# Fitting a minibinder to a lactose/cellobiose transporter subunit

How do you hold on to a protein surface where greasy and polar side chains sit side by side? Covering the greasy ones pays, but burying a polar group without a partner costs. That is the problem posed by this helical site on PTS lactose/cellobiose transporter subunit IIA, from Bacillaceae.

Here is the target: MNEVEKFRLILHGGDGRSCAVEAIAAAKHGDYSLAHQKLKESTDAILMAHQTQVCLLQKETEEVMNVSFLMLLAQNNLMKTLTVKNMAAEFVELYESSELHTGIDRKIYKNV

And here is our starting binder, 64 residues long: SPERSRRAAVLVILSLRRAIFAIRLIRDIDDDDDDDDDEAEAIKESLRREAAPNLRMAARVASQ

Here is the predicted structure of the unmutated complex.
Amino acid sequence: MNEVEKFRLILHGGDGRSCAVEAIAAAKHGDYSLAHQKLKESTDAILMAHQTQVCLLQKETEEVMNVSFLMLLAQNNLMKTLTVKNMAAEFVELYESSELHTGIDRKIYKNV
Amino acid sequence: SPERSRRAAVLVILSLRRAIFAIRLIRDIDDDDDDDDDEAEAIKESLRREAAPNLRMAARVASQ
Repeated sequence: MNEVEKFRLILHGGDGRSCAVEAIAAAKHGDYSLAHQKLKESTDAILMAHQTQVCLLQKETEEVMNVSFLMLLAQNNLMKTLTVKNMAAEFVELYESSELHTGIDRKIYKNV
Repeated sequence: SPERSRRAAVLVILSLRRAIFAIRLIRDIDDDDDDDDDEAEAIKESLRREAAPNLRMAARVASQ
């Protein structure tokens, strides 16, 4: 992993937010297996970004420590990314559950 | 010293946020129903080990 990729992980959480958005899109199109795969990929990306931030903070502690605005910003962005992933998981469950309920209700209405 | 006090406050905020985030990640891993229990448990244990020192640092500064 090069320095630019490490910087992206620190500030944006890598692909965590993108994967969460892709999970919602997959669920919207009925591909719930892909939606759940994307949610897991989102969590894995968030975990990797967190571990990178922990490593960099430990390195700062071993040197003359200078806790920066960038570290606070990176931590805030990662917390927001996890929240986006958690909301995406709720949307995936909503789409999946609605399809089951709608399918059952349609059969009931047609037979009544 | 105002600068020393400001630096300590930032460290407390950062440590508390890291501990809270680690706890949220543990819950997220538990919710995934991953069948690979050994790897998931190792990751959760690492997150727990990280959270405890950060919570102790935050509590120590808050009690001052």

Every structure and binding outcome here comes from computation, and none from experiment. Each round changes the best design so far, which I call the parent sequence. At the outset, it has no reliable docked position.

## Round 1: Phe21 to Arg

Binder Phe21, in the first helix, has no contacts we can trust. For Arg here, the predicted call is weakened binding. Neither version docks convincingly, so contacts cannot tell us why. We keep Phe.

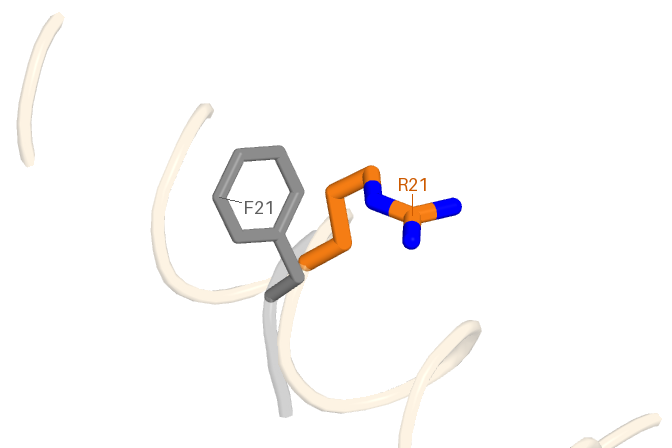
Phe21 to Arg, old binder overlaid on the new pose, with old side chain gray, new orange, and no target residue (otherwise blue) near enough to draw. Here and below, any dashes link polar atoms that lie close in one sampled model; some don't hold up in repeat predictions, and the text doesn't count them.

## Round 2: Leu14 to His, Ile26 to Val, Ala52 to Pro

These changes span both binder helices, still without known partners. I'd call the trio a loser for predicted binding. The pose stays uncertain. Proline can disrupt a helix, but we cannot single it out.

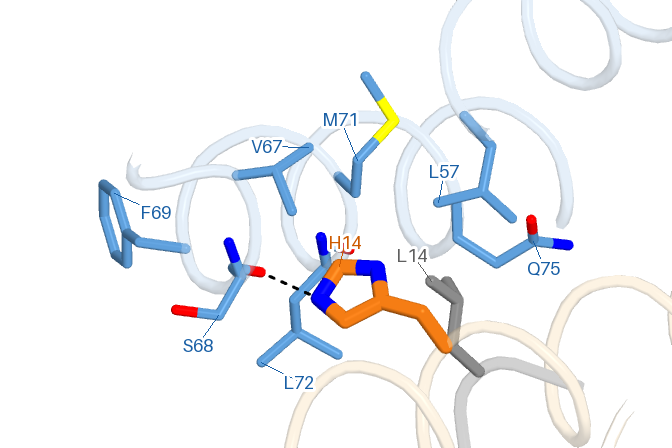
Leu14 to His, with target Leu57, Met71, Leu72 and Gln75.

## Round 3: Arg18 to Lys

Binder Arg18, also lacking defined contacts, becomes a slimmer cation. Placed in the parent sequence, Lys shifts predicted binding favorably, and we carry it forward. A credible pose appears, with Lys18 hydrogen-bonding to target His50 and Gln53 and lying against Val54 and Gln75. Perhaps its small amine fits where arginine's broad tip cannot.

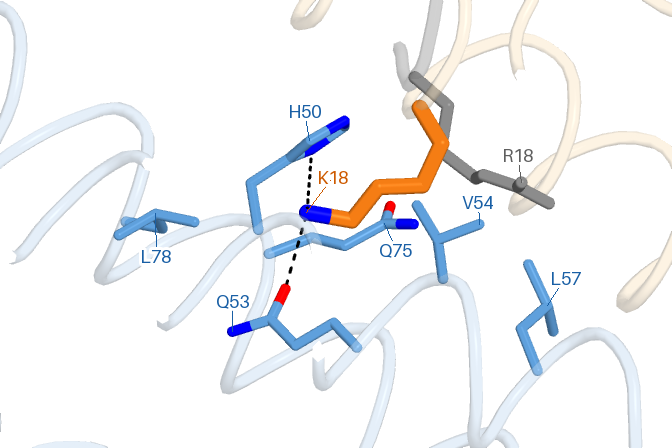
Arg18 to Lys, with target His50, Gln53, Val54 and Gln75.

## Round 4: Leu14 to Phe, Arg17 to Ala, Arg24 to Met

Binder Leu14 touches target Leu57, Met71, Leu72 and Gln75. Arg17 hydrogen-bonds to target Asn76, and Arg24 to Thr83. Looking at all three, the computed verdict is roughly neutral, so the parent sequence stands. Phe14 loses Leu72, Ala17 meets Gln75, and Met24 rests on Met79 and Leu82. Both arginine hydrogen bonds disappear, so gains and losses may cancel.

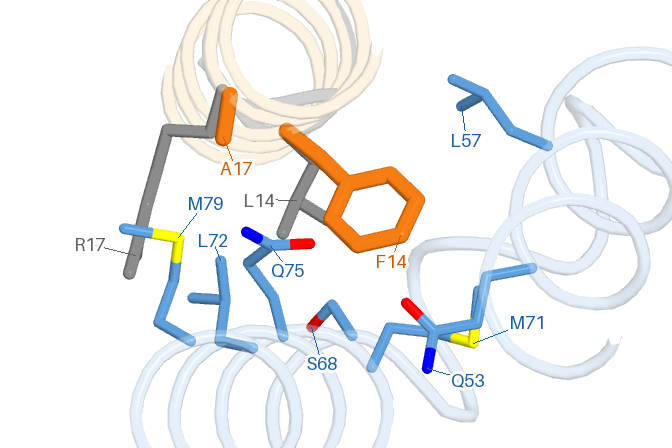
Leu14 to Phe and Arg17 to Ala, with target Met71, Leu72, Gln75 and Met79.

## Round 5: Ala22 to Leu

Binder Ala22 only grazes target His50. The predicted call for Leu is improved binding, and we adopt it. Leucine presses against the histidine, plausibly filling space that alanine leaves empty. The pose also moves: binder Ile20 reaches target Met79 and Asp32 reaches Lys40 and Thr43, while Leu14 loses most of its contacts.

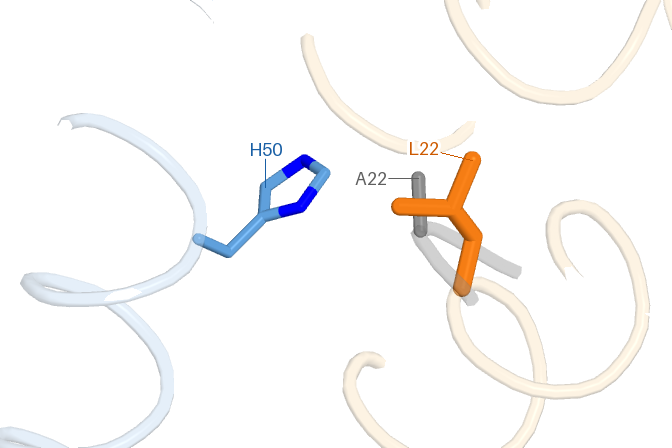
Ala22 to Leu, with target His50.

## Round 6: Leu25 to Ser

Binder Leu25 leans on target Leu47. I'd call Ser a heavy loser for modelled binding. The binder no longer docks reliably, probably because a small hydroxyl side chain cannot replace that greasy contact.

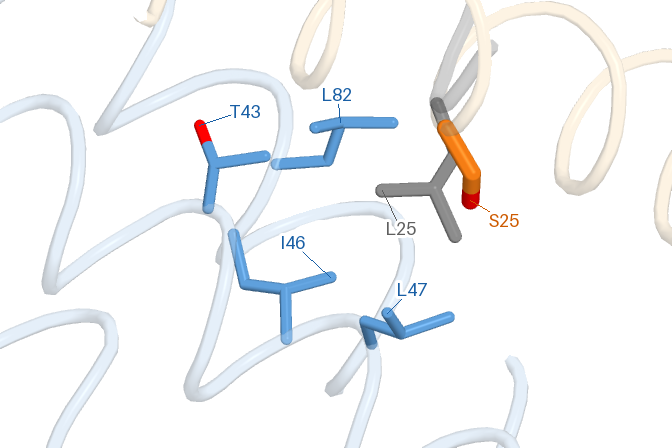
Leu25 to Ser, overlaid on the earlier pose, with target Thr43, Ile46, Leu47 and Leu82.

## Round 7: Leu14 to Ile, Phe21 to Asn, Glu50 to Phe

Binder Leu14 brushes target Leu72. Phe21 nestles among target Ile46, His50, Leu78, Met79 and Leu82, and Glu50, on our second helix, hydrogen-bonds to His50. Together, these changes shift predicted binding very unfavorably, leaving no dependable pose. Asparagine in that oily hollow is suspect, but shares the blame with two other changes.

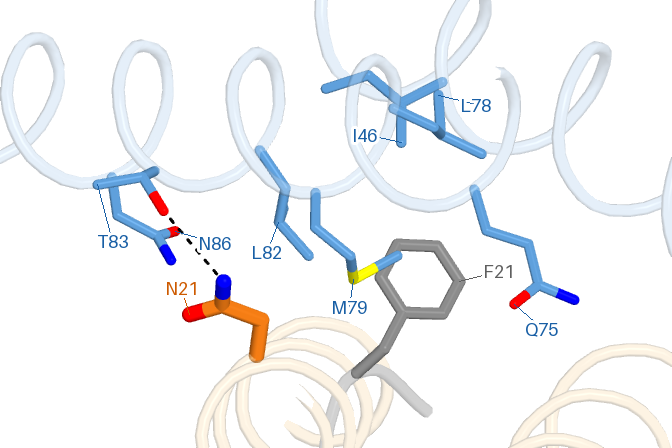
Phe21 to Asn, with target Ile46, Leu78, Met79 and Leu82.

## Round 8: Glu50 to Val

Now only binder Glu50, the partner of target His50, changes. Looking at Val, the computed verdict is strongly unfavorable. Again the pose becomes unreliable. Valine cannot supply that hydrogen bond and is a poorer helix former, and either could matter.

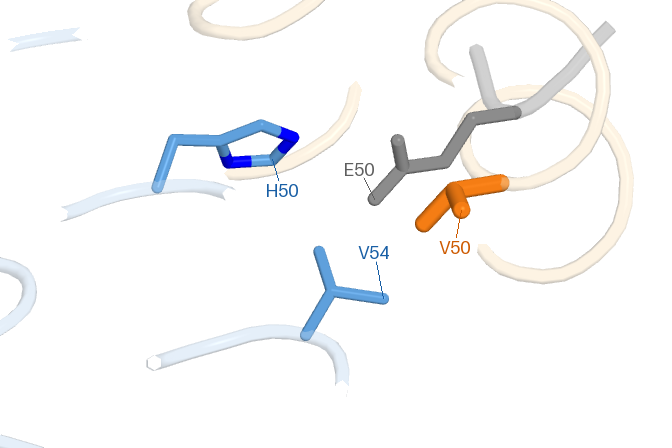
Glu50 to Val, with target His50 and Val54.

## Round 9: Arg27 to Lys

Binder Arg27 makes no lasting contact with the target. The predicted call for Lys is essentially unchanged binding. It finds no partner either, and keeps the charge, which probably explains the indifference. Arg stays.

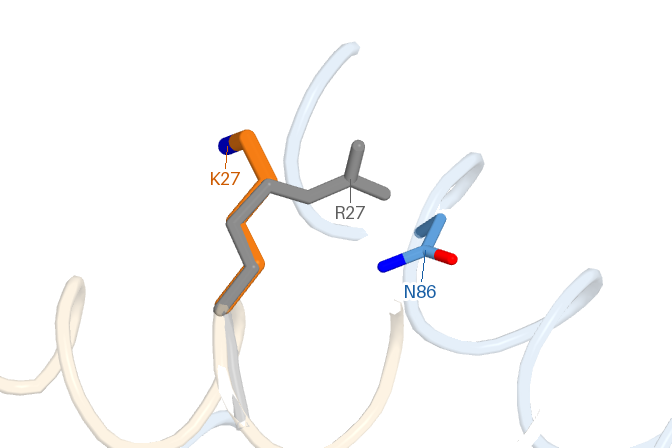
Arg27 to Lys, with target Asn86.

## Round 10: Leu14 to Phe, Arg17 to Ala

Binder Leu14 still just skims target Leu72, and Arg17 bonds to Asn76. I'd call this pair a winner for predicted binding, and both join the parent sequence. Phe14 spreads across target Val67, Met71, Leu72 and Gln75, while Ala17 scarcely meets Gln75 and Met79. The extra packing may outweigh the lost bond. Unlike round 4, this design has Leu22 and keeps Arg24, and either could explain the difference.

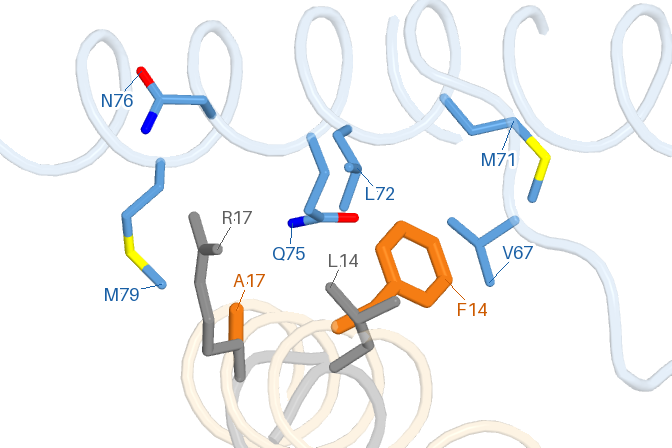
Leu14 to Phe and Arg17 to Ala, with target Val67, Met71, Leu72, Gln75 and Asn76.

## Round 11: Leu25 to Phe, Asp32 to Glu, Glu50 to Ile

Binder Leu25 touches target Leu47, and Glu50 bonds to His50. Asp32 contacts target Lys40, hydrogen-bonds to Thr43 and forms a salt bridge with Lys85. In the parent sequence, these changes shift modelled binding sharply downward. No trustworthy pose remains. Losing Glu50 might suffice, given round 8, but we cannot separate the three.

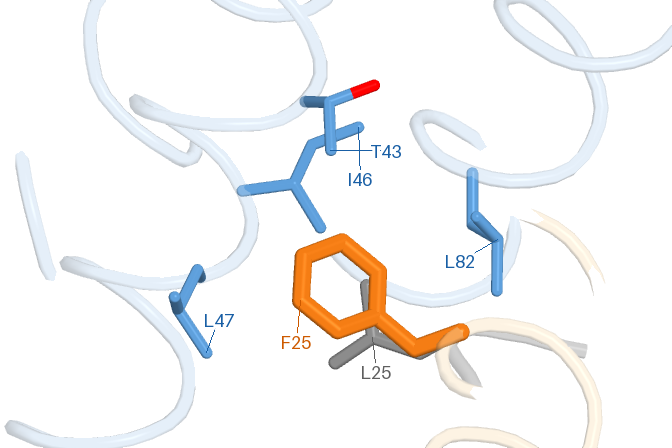
Leu25 to Phe, with target Thr43, Ile46, Leu47 and Leu82.

## Round 12: Asp28 to Ser

Binder Asp28 forms a salt bridge with target Lys85. Looking at Ser, the predicted verdict is unfavorable. Serine hydrogen-bonds to Thr43 and Lys85, but a neutral hydroxyl seems a poor substitute for the charge. Binder Phe14 and Arg24 also lose contacts.

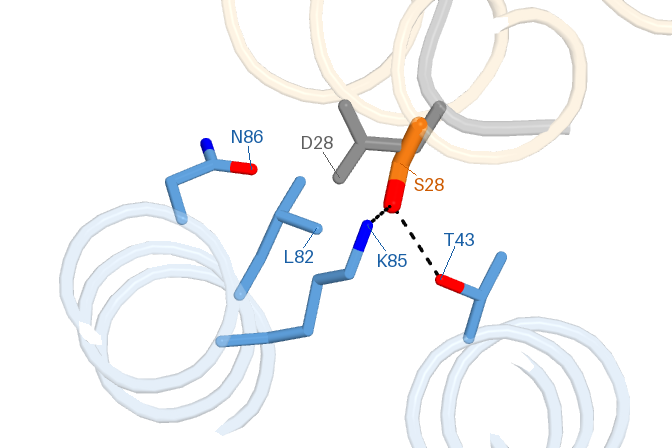
Asp28 to Ser, with target Thr43 and Lys85.

## Round 13: Ser5 to Arg, Ala42 to Glu, Pro53 to Ser

None of these binder residues steadily touches the target. The computed call is improved binding, so all three go forward. The replacements make no steady contact either, yet binder Lys18 gains hydrogen bonds to target His50 and Gln75. Removing a helical proline might settle the fold, but the cause is unresolved.

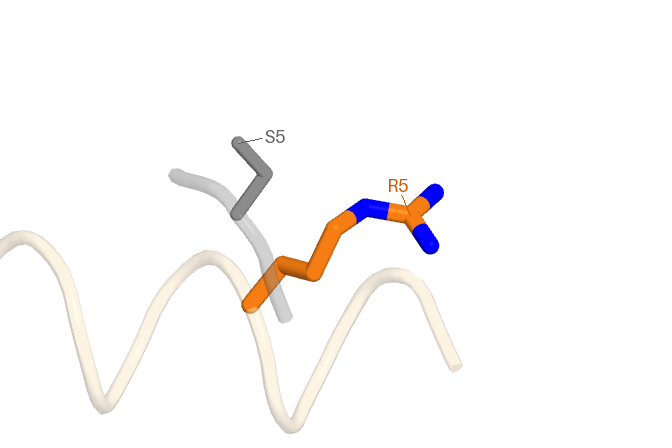
Ser5 to Arg, with no target residue near enough to draw.

## Round 14: Ala17 to Gln, Asp34 to Gln, Glu50 to Leu

Binder Ala17 skims target Gln75 and Met79, Asp34 sits in the loop without a partner, and Glu50 bonds to His50. I'd call this set a loser for predicted binding. Gln17 and Leu50 touch the target only lightly, and Gln34 stays free. The pose survives without Glu50's hydrogen bond, though losing that bond may contribute to the decline.

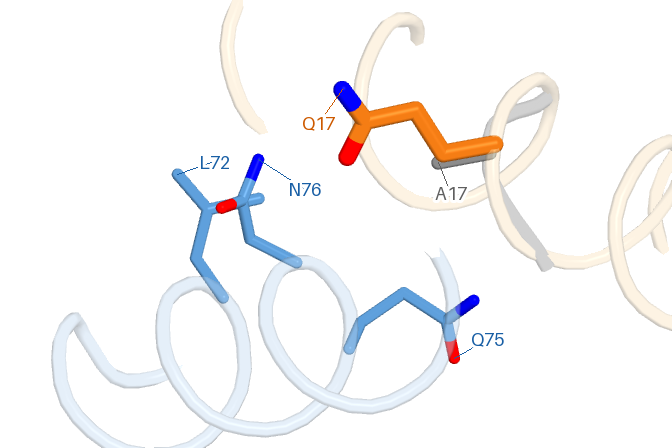
Ala17 to Gln, with target Leu72, Gln75 and Asn76.

## Round 15: Ala17 to Gln, Lys18 to Asn

Beside the lightly engaged Ala17, binder Lys18 packs against and hydrogen-bonds to target His50 and Gln75. Placed in the parent sequence, this pair shifts expected binding very unfavorably. Both new side chains make only glancing contact. Asparagine is probably too short to replace lysine, though Gln17 may also cost something.

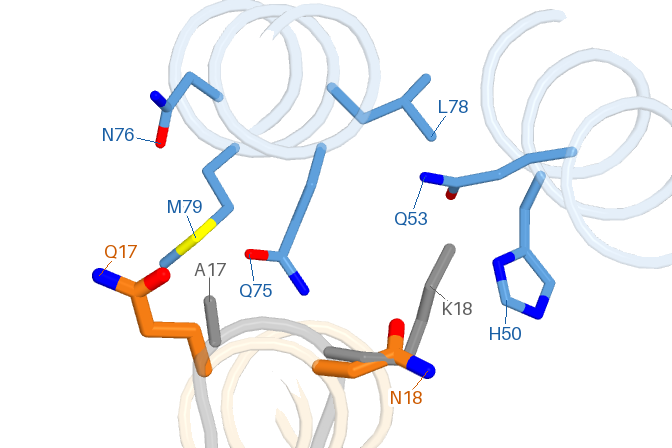
Lys18 to Asn and Ala17 to Gln, with target His50, Gln75, Asn76 and Met79.

## Round 16: Val10 to Thr, Leu25 to Phe, Asp32 to Lys

Binder Val10 rests on target Leu72, Leu25 on Leu47, and Asp32 engages Lys40, Thr43 and Lys85. Looking at these together, the modelled verdict is strongly unfavorable. Thr10 and Phe25 keep those partners, but Lys32 merely brushes Thr43. The pose shifts, and our second helix leaves target Leu47. Charge repulsion near two target lysines, or crowding by Phe25, could be responsible.

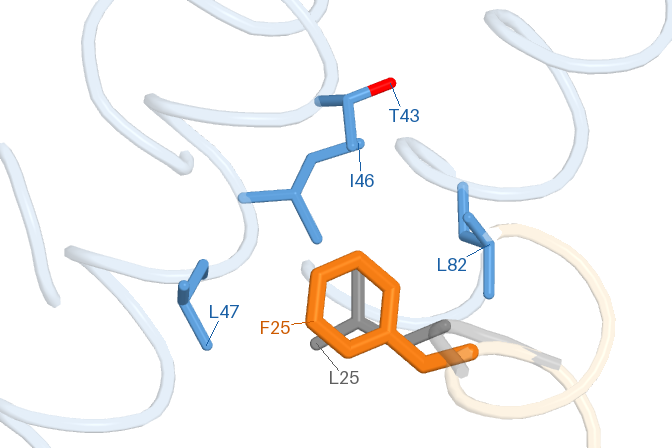
Leu25 to Phe, with target Thr43, Ile46, Leu47 and Leu82.

## Round 17: Ile13 to Val, Ile23 to Val

Neither binder isoleucine has a steady target contact. The predicted call for trimming both is about unchanged, so we keep the parent sequence. Val13 grazes target Leu72 and Val23 finds nothing, suggesting little is at stake.

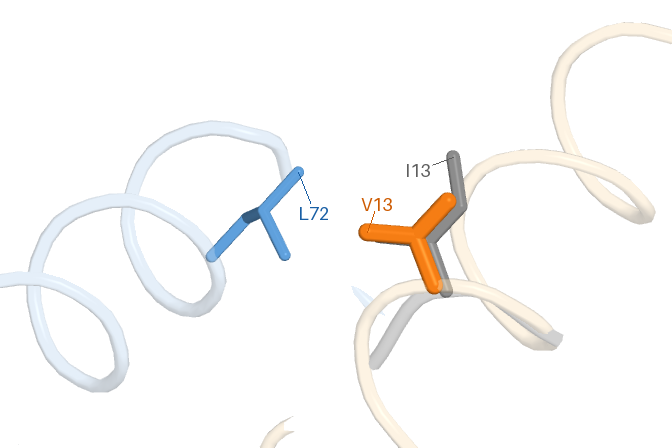
Ile13 to Val, with target Leu72.

## Round 18: Phe21 to Tyr

We add a hydroxyl to binder Phe21, which sits among target Ile46, His50, Leu78, Met79 and Leu82. I'd call Tyr a heavy loser for predicted binding. The ring keeps the same neighbors, but binder Lys18 loses its bond to target His50, and Phe14 leaves Met71. The hollow probably lacks room or a partner for the hydroxyl.

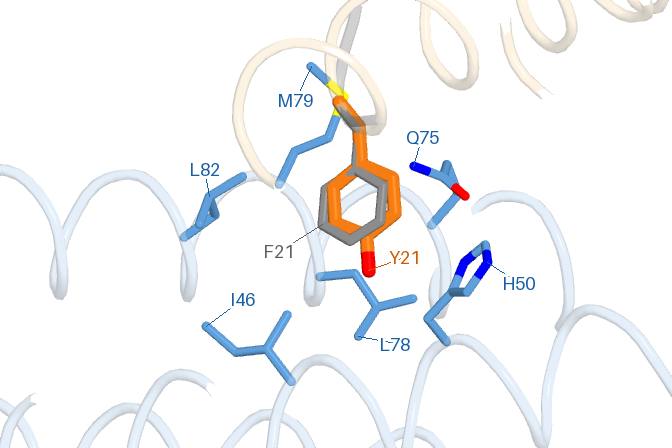
Phe21 to Tyr, with target Ile46, His50, Leu78, Met79 and Leu82.

## What this target wants

The best design comes from round 13: SPERRRRAAVLVIFSLAKAIFLIRLIRDIDDDDDDDDDEAEEIKESLRREAASNLRMAARVASQ

It carries Arg5, Phe14, Ala17, Lys18, Leu22, Glu42 and Ser53, docks confidently, and is predicted to bind far better than the start.

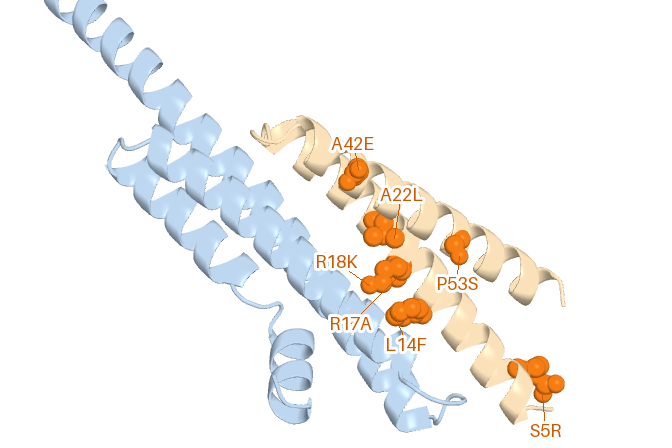
The final complex, target pale blue and binder pale orange, with side chains that differ from the start as orange spheres.

The predictions favor a greasy stripe along the binder's first helix: Phe21 in the central hollow, Leu25 against target Leu47, and Phe14, introduced with Ala17, over target Met71 and Leu72. Binder Val10 and Ile20, and the second helix's Ile43 and Leu47, add packing.

Around target His50, they favor a long, slim Lys18, a hydrophobic Leu22 and a hydrogen-bonding Glu50. Toward target Lys85, they favor negative charge at binder position 28 and probably 32, while Arg24 reaches target Thr83.

They argue against polar groups at binder position 21, even one hydroxyl, against serine at 25 or 28, and against hydrophobic replacements for Glu50. Shortening Lys18 or reversing the charge at 32 also looks risky, though we see those only alongside other changes.